User: The target is a bacterial protein of the glyoxalase/bleomycin resistance protein/dioxygenase superfamily: MSHPVALRGLIQVAIVVEDIDKALDHWCELFAIERPQVRAMGLPNDDETYRGQPAHYGMRLAVIEVPGQQVVIELTEPDHHPSTFREFLDKHGEGVHHLGFAVEGRDAVVRDLAQHGHALRVEAFYPGGSWTVVDLEDVLGVNLNIKPA

The starting design is a 93-residue minibinder: GKKVNVKDVVKTLKRLKKMAKKAKKEGKPLPEKEISNEVKDLLEDQQEDKTLTKDDLKEINQALSDLFNAVLEPVEEPDPDLREVIISHRYLG

Predicted structure:
Amino acid sequence: MSHPVALRGLIQVAIVVEDIDKALDHWCELFAIERPQVRAMGLPNDDETYRGQPAHYGMRLAVIEVPGQQVVIELTEPDHHPSTFREFLDKHGEGVHHLGFAVEGRDAVVRDLAQHGHALRVEAFYPGGSWTVVDLEDVLGVNLNIKPA
Amino acid sequence: GKKVNVKDVVKTLKRLKKMAKKAKKEGKPLPEKEISNEVKDLLEDQQEDKTLTKDDLKEINQALSDLFNAVLEPVEEPDPDLREVIISHRYLG
């Protein structure tokens, strides 16, 4: 790999769930934490792709911050429209969908992964952010979200 | 619709980064409300301009990342409005 992903760049553990309210009940009880805000997101974005096709789905998500750490836990409940999250739920049930990494040279990292046979699963650019998921589920057991540092 | 000038947005974000670094150097509180309000206004303008390209968004988003990295160095727990913008930028997705 000419542009490897540095493990210290880990910023996110993303878990896909069927019912985010039920999941948050359990997370908040088990870890004795304040309930995070659930955000509704993912109204159709004409520039977002899922496996190379226009994507139109919605989701509800929440971020659980980890005190003193750069890493967050993200819970996502997708709707029933086709998406990377719905694909994961259909295939595996609830679980860790991806790990997020902040990298320098995002485009070079993504290109290098593609040259090694690891294609994009999701790509979106929008005001205030981006979302880039590389399909590594069958290789690593999880996908990678490549975010710019 | 309203048309965003990408160079002006990047210049504004760099100015906010300088403000954050200056406050840290001088031991003064960060102007968190000003930063959050200006960033929110810039993001709203961007959502209203449908002509922004992927490259435009990448450039602006990098300047945002640089600003928020500078903010987090001097602040243990940002103001709720600023924290919301940082979380949305840095983590969601």
């Amino acid at each position: 790999m000419s542009h490897p992903v540095a493990l210290r760049g880990l910023i996110q553990v993303a878990i896909v769930v069927e019912d985010i309210d039920k999941a948050l009940d359990h997370w908040c009880e088990l870890f004795a934490i304040e309930r995070p805000q659930v955000r509704a997101m993912g109204l159709p974005n004409d520039d977002e792709t899922y496996r190379g096709q226009p994507a139109h789905y919605g989701m509800r998500l929440a971020v659980i911050e980890v005190p003193g750490q750069q890493v967050v836990i993200e819970l996502t409940e997708p709707d029933h429209h086709p998406s990377t999250f719905r694909e994961f739920l259909d295939k595996h049930g609830e679980g860790v969908h991806h790990l997020g990494f902040a990298v320098e040279g995002r485009d070079a990292v993504v290109r290098d992964l593609a040259q090694h046979g690891h294609a994009l699963r999701v790509e979106a650019f929008y005001p205030g952010g981006s979302w880039t998921v590389v399909d590594l589920e069958d290789v690593l057991g999880v996908n990678l979200n490549i975010k710019p540092a | 619709g309203k048309k965003v000038n990408v160079k002006d947005v990047v210049k504004t974000l760099k100015r906010l980064k300088k403000m954050a670094k200056k406050a840290k150097k001088e031991g003064k509180p960060l102007p968190e409300k000003e930063i959050s309000n200006e960033v929110k206004d810039l993001l709203e303008d961007q959502q209203e301009d449908k002509t922004l390209t992927k490259d435009d968004l990448k450039e602006i988003n990098q300047a945002l990342s640089d600003l928020f990295n500078a903010v987090l160095e001097p602040v243990e727990e940002p103001d709720p409005d600023l924290r919301e913008v940082i979380i949305s930028h840095r983590y969601l997705g």

Where do they meet?

Model: Binder helices 2 and 3 lie against target F125 to G129. Helix 4 runs past target R39, V63 and E65, and the tail reaches strands bearing target Q12, E74, H98 and W131. Every structure and outcome here is computed by prediction, not measured in an assay.

User: The start is our reference, meaning the best design so far. The first round edits the binder: L to E at position 43, R to T at position 90 and L to T at position 92. L43 rests on target P127, R90 grazes target I11 and K147, and L92 lies against target R39 and L61. Better, worse or equivalent?

Model: A far worse binder, as predicted. No reliable pose emerges, so new contacts are unknown. Replacing both leucines with polar residues may sacrifice hydrophobic packing.

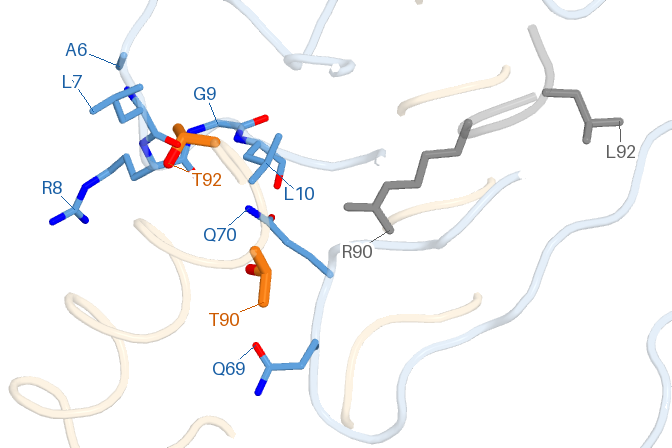
L to T at position 92 and R to T at position 90, overlaid on the reference pose near target R8, L10 and Q70, with old side chains gray, new ones orange and target residues blue. Each close-up shows one of several predicted models, with close polar atoms joined by dashes; the text counts only contacts that most of the models share.

User: Next come Q to Y at position 46, L to M at position 57 and I to K at position 87. Q46 meets target P127, L57 covers target F125 to P127, and I87 touches target V63. Does binding strengthen?

Model: No, predicted binding gets much weaker, and the placement is uncertain. Lysine may suit a valine neighbour poorly, though any of these edits could contribute.

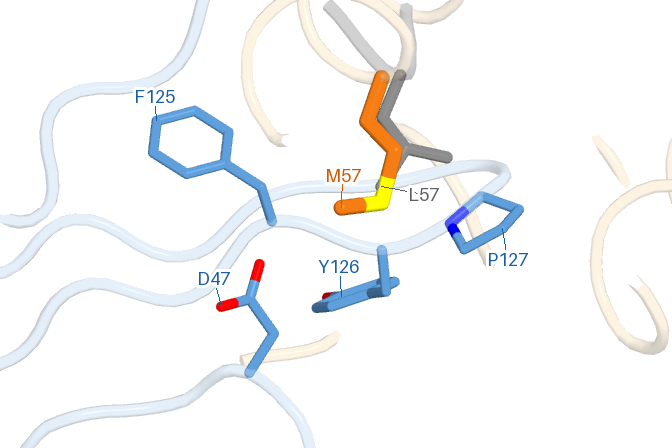
L to M at position 57, with target F125, Y126 and P127.

User: Take I to W at position 87, beside target V63, and R to F at position 90, at the fringe of target I11 and K147. Would the binder lose grip?

Model: Yes, its modelled grip loosens greatly, leaving no trustworthy pose. The bulky rings might crowd helix 4 against the target.

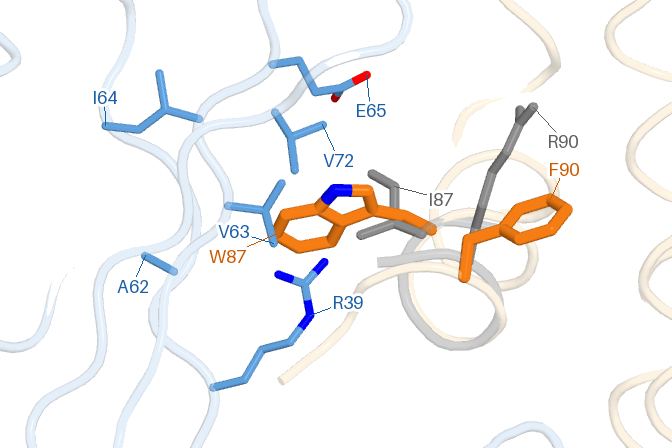
I to W at position 87 and R to F at position 90, overlaid on the reference pose near target R39, V63 and E65.

User: Consider L to I at position 92 and G to A at position 93. L92's backbone hydrogen-bonds to target K147, and G93's to target Q12, E74, H98, W131 and N145. Which way does affinity move?

Model: Downward, in the prediction. These are modest chemical changes, and without a dependable pose the contacts cannot explain the drop.

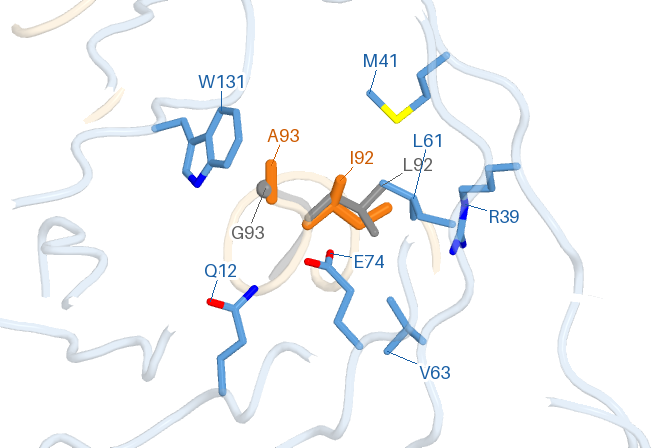
L to I at position 92 and G to A at position 93, with target Q12, L61 and W131.

User: Now Q to Y at position 62 and E to D at position 84. Q62 hydrogen-bonds to the backbone of target A149, and E84 forms a salt bridge with target R39. Does affinity improve?

Model: No, predicted affinity drops, and the binder is not placed with certainty. Aspartate keeps the charge, whereas tyrosine may not reproduce glutamine's hydrogen bond.

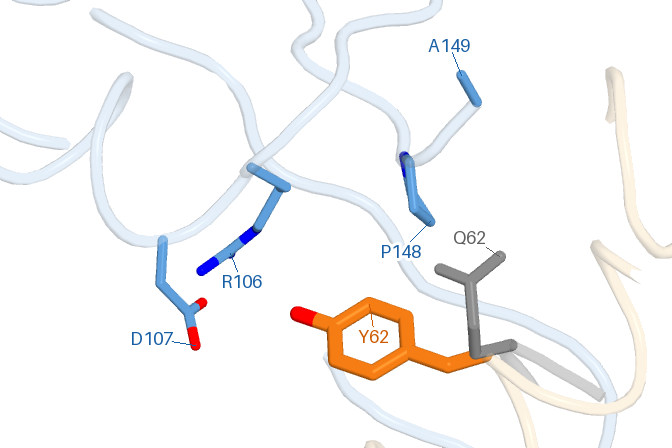
Q to Y at position 62, with target R106, P148 and A149.

User: This round has L to P at position 43 and K to D at position 58. L43 contacts target P127. K58 pairs with target D107, touches F125 and sits near the like-charged R106. Does it bind more tightly than the reference?

Model: No, far less tightly by prediction, with the pose unresolved. Proline could disrupt helix 2, and aspartate could repel target D107.

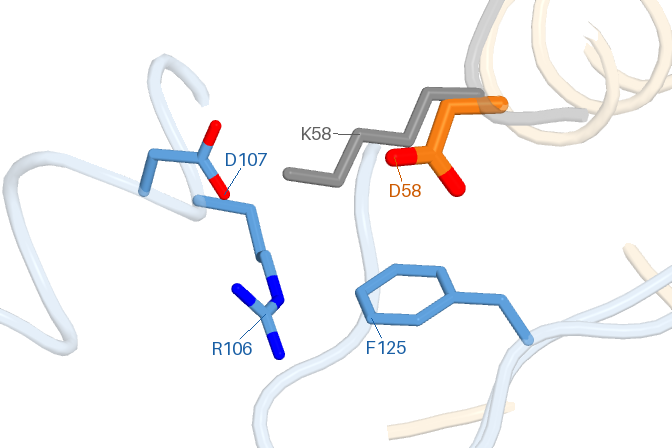
K to D at position 58, overlaid on the reference pose near target R106, D107 and F125.

User: Evaluate L to W at position 57, Y to K at position 91 and L to W at position 92. The leucines meet the target around F125 and L61 respectively. Y91 lies on target I11 and V72 and hydrogen-bonds to Q12 and Q70.

Model: A much worse predicted binder, with no credible arrangement. Tryptophan may be too large for the leucine sites, and lysine puts charge beside nonpolar residues.

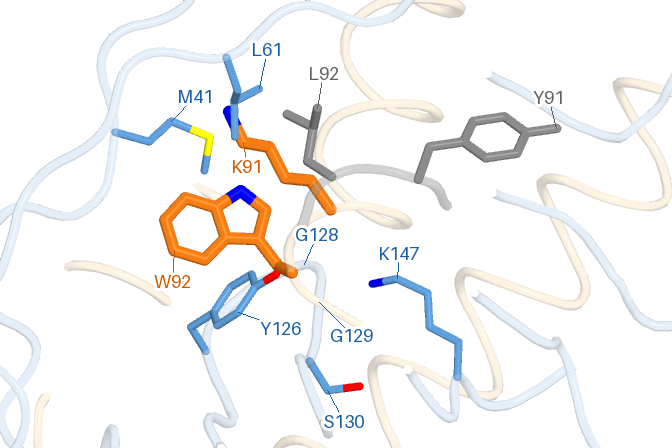
L to W at position 92 and Y to K at position 91, overlaid on the reference pose near target M41, L61 and Y126.

User: Do Q to F at position 46 and Y to F at position 91 strengthen binding? Q46 touches target P127, and Y91's hydroxyl reaches the backbone of target Q70.

Model: No, computed binding gets weaker, and the pose is doubtful. The missing hydroxyl is a plausible cause, but so is the new ring at 46.

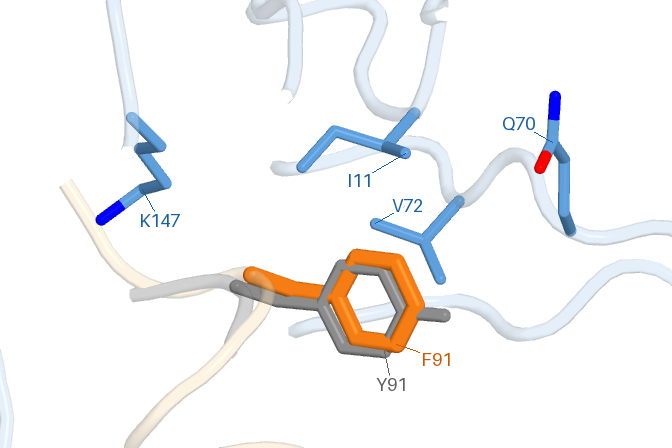
Y to F at position 91, with target I11, Q70 and V72.

User: Try Q to R at position 46, N to L at position 61 and R to Q at position 90. Q46 borders target P127, N61 hydrogen-bonds to the backbone of target Y126, G128 and G129, and R90 brushes target I11 and K147. Would the grip loosen?

Model: Yes, the predicted grip loosens sharply, with no settled placement. Leucine's side chain cannot make asparagine's hydrogen bonds, which may matter against an exposed loop backbone.

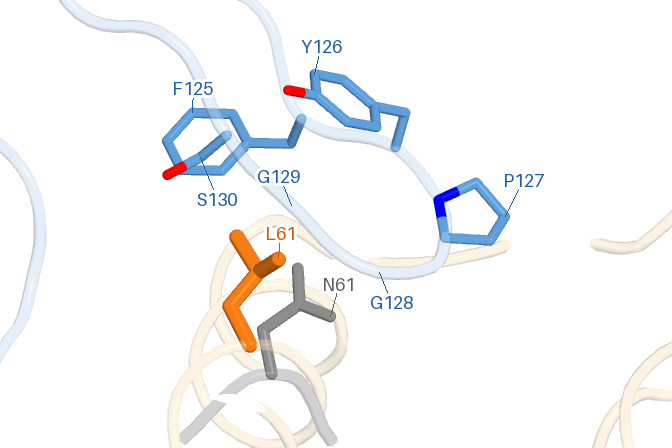
N to L at position 61, overlaid on the reference pose near target Y126, G128 and G129.

User: Where does affinity go with P to D at position 74 and G to A at position 93? Binder P74, in helix 3, has no lasting target contact, while G93 bonds through its backbone around target Q12 and W131.

Model: Far upward, as predicted, and this becomes the reference. Binder A93 nestles against target W131 and keeps backbone bonds to Q12, E74 and N145, though not H98 or W131. Binder K58 now also leans on target D107. Binder D74 makes no stable contact, so it may act through the fold. The added methyl may help, but the same alanine accompanied a drop earlier, so neither edit earns sole credit.

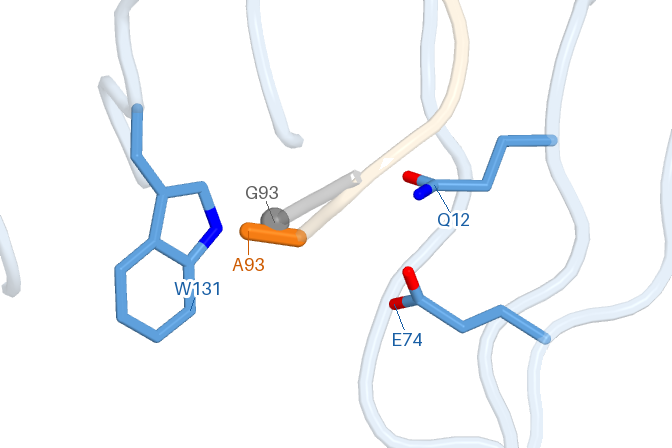
G to A at position 93, with target Q12, E74 and W131.

User: On that reference, make Q to R at position 46 and A to S at position 93. Q46 rests on target P127, and A93 on target W131. Does affinity improve?

Model: No, modelled affinity drops. Binder R46 still meets target P127, but S93 moves to target Y126 and bonds to K147. Binder Q47 loses target P127, and binder L92 loses its bond to target K147. Serine, being more polar, may hold the tail less well beside target W131.

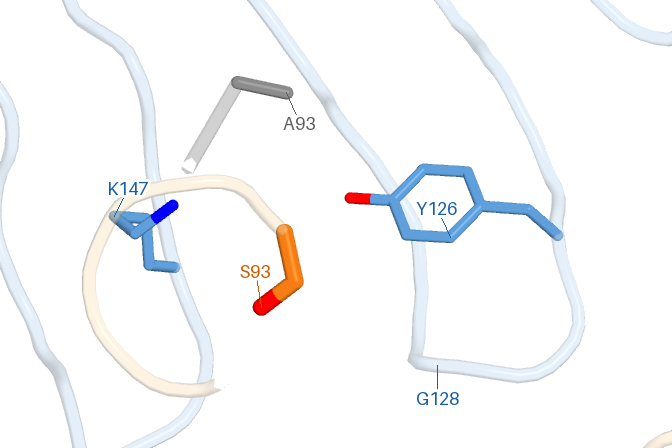
A to S at position 93, with the old binder overlaid on the new pose near target Y126, G128 and K147.

User: Next are Q to R at position 47, R to Q at position 90 and L to W at position 92. Q47 touches target P127, R90 skims target I11, Q70 and K147, and L92 sits against target R39 and L61. Is binding tighter?

Model: No, it is predicted to be far less tight. Binder R47 and Q90 hold no persistent contacts, and K58 stops leaning on target D107. Binder W92 shifts to target Y126, suggesting that it cannot fit the leucine's place.

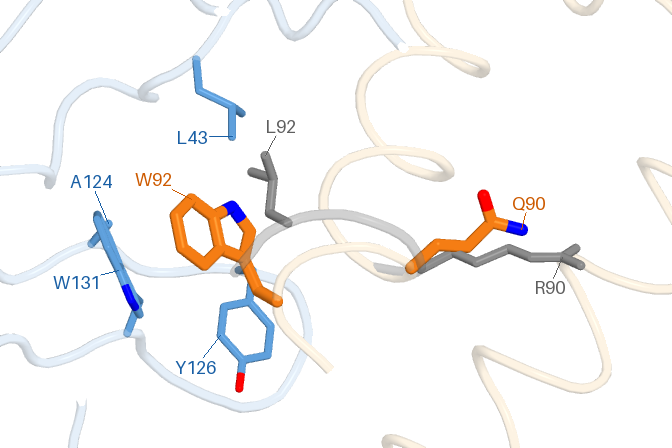
L to W at position 92 and R to Q at position 90, with the old binder overlaid on the new pose near target A124, Y126 and W131.

User: Evaluate H to W at position 89 and R to N at position 90. H89 hydrogen-bonds to the backbone of target G128, and R90 lightly touches target I11, Q70 and K147.

Model: A far worse binder in the prediction, with no convincing pose. Tryptophan may disturb the bond to target G128. Every replacement of binder R90 so far accompanies a large drop, though never alone, and its faint contacts do not explain why.

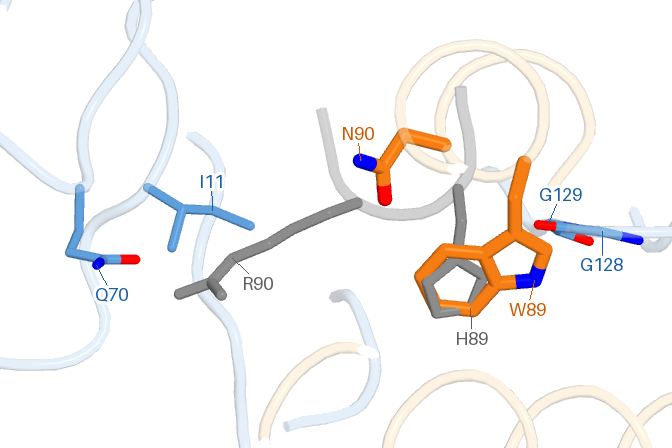
H to W at position 89 and R to N at position 90, overlaid on the reference pose near target I11, Q70 and G128.

User: Take L to V at position 72, L to I at position 92 and A to T at position 93. L72 grazes target Q70, L92 meets target R39 and L61, and A93 meets target W131. Does binding strengthen?

Model: Yes, predicted binding strengthens, and all three edits enter the reference. Binder V72 has no regular contact. Binder I92 adds target M41 and V63 and a backbone bond to Y126. Binder T93 touches target F85 and W131, its backbone bonding to Q12, H98, W131 and N145. These branched side chains may fill the site better, although isoleucine's earlier showing suggests that context matters.

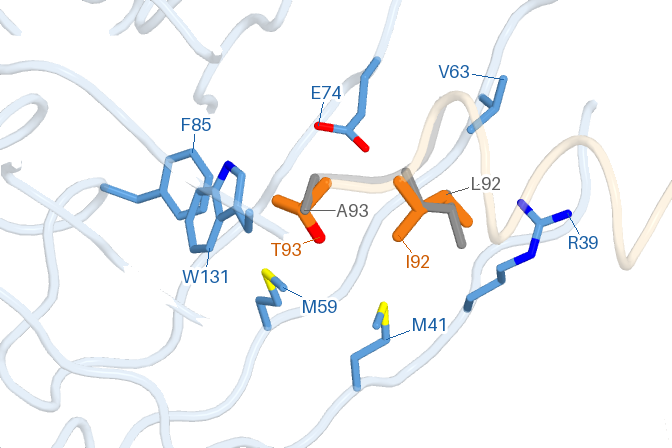
A to T at position 93 and L to I at position 92, with target M41, V63, F85 and W131.

User: Now Q to K at position 47, S to G at position 88 and T to A at position 93. Q47 just reaches target P127, S88 has no consistent contact, and T93 touches target F85 and W131. Would the binder lose grip?

Model: No, its expected grip stays about the same, and the reference stands. Binder K47 settles on target P127, and G88 brushes target R39 and G128. Binder A93 keeps target W131 but loses F85. Binder I92's bond to target Y126 and binder K58's packing on target D107 also go. Small gains and losses may cancel.

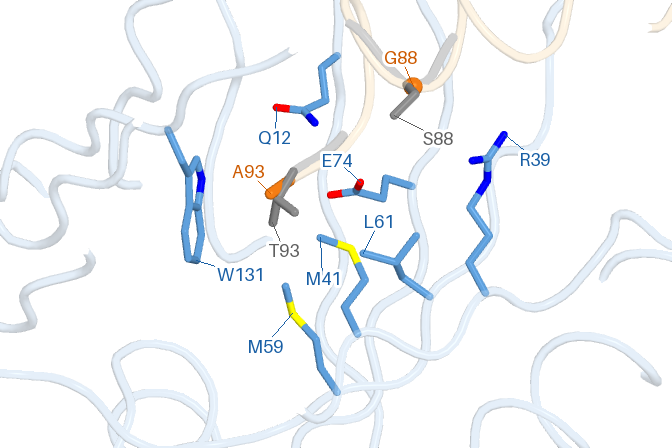
T to A at position 93 and S to G at position 88, with target Q12, R39 and W131.

User: Which way does affinity move with E to D at position 84 and T to A at position 93? E84 pairs with target R39, and T93 sits by target F85 and W131.

Model: Essentially nowhere; predicted affinity stays put, as does the reference. Binder D84 keeps the salt bridge and A93 still touches target W131, though binder Q62 loses its bond to target A149. Either acid seems workable at 84, and either alanine or threonine at 93.

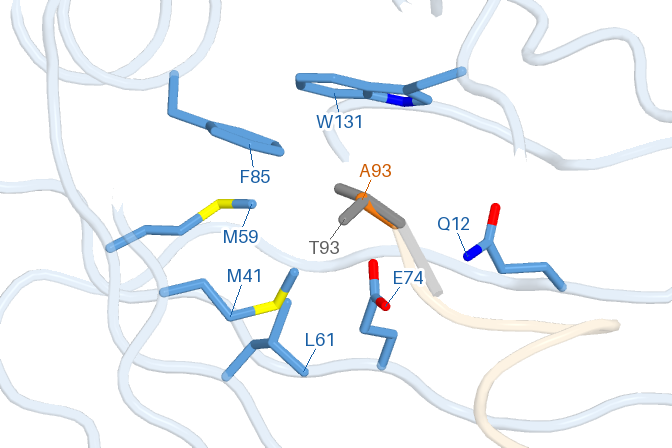
T to A at position 93, with target Q12, F85 and W131.

User: Do E to L at position 84 and Y to M at position 91 improve affinity? E84 bridges to target R39, and Y91 contacts target I11, Q12, Q70 and V72.

Model: No, computed affinity drops. Binder L84 loses the salt bridge, and M91 keeps target I11, Q12 and V72 but loses Q70. The tail's backbone bonds also rearrange. Either lost polar contact could contribute.

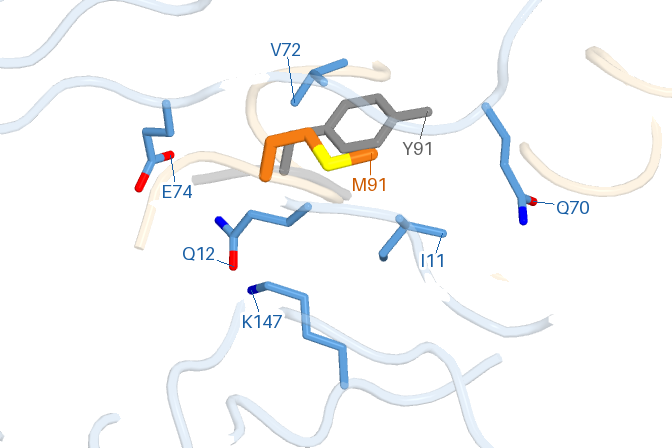
Y to M at position 91, with target I11, Q70 and V72.

User: Which design is best overall, and what does this target want?

Model: The best carries P to D at position 74, L to V at position 72, L to I at position 92 and threonine in place of G93. It is predicted to bind far better than the start, with a confidently modelled interface: GKKVNVKDVVKTLKRLKKMAKKAKKEGKPLPEKEISNEVKDLLEDQQEDKTLTKDDLKEINQALSDLFNAVVEDVEEPDPDLREVIISHRYIT

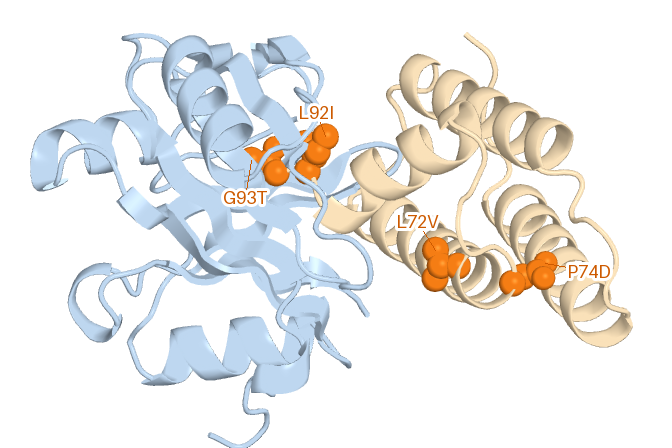
The whole final complex, with the target pale blue, the binder pale orange and side chains that differ from the start as orange spheres.

The predictions favor a compact binder tail: isoleucine or leucine at 92 against target R39 and L61, and alanine or threonine at 93 against target W131. Before it, they favor tyrosine at 91 for target I11, V72 and Q70, an acid at 84 for target R39, isoleucine at 87 for target V63, and retaining R90. Along target F125 to G129, they favor keeping binder L43 and L57 for packing and N61 and H89 for hydrogen bonds, with K58 facing target D107. Binder D74 is worth keeping despite lying off the interface.

Because edits always come in combination, these preferences are inferences. The predictions disfavor tryptophan at 57, 87, 89 or 92, serine at 93, proline in helix 2, a reversed charge at 58, and new charges at the hydrophobic contacts.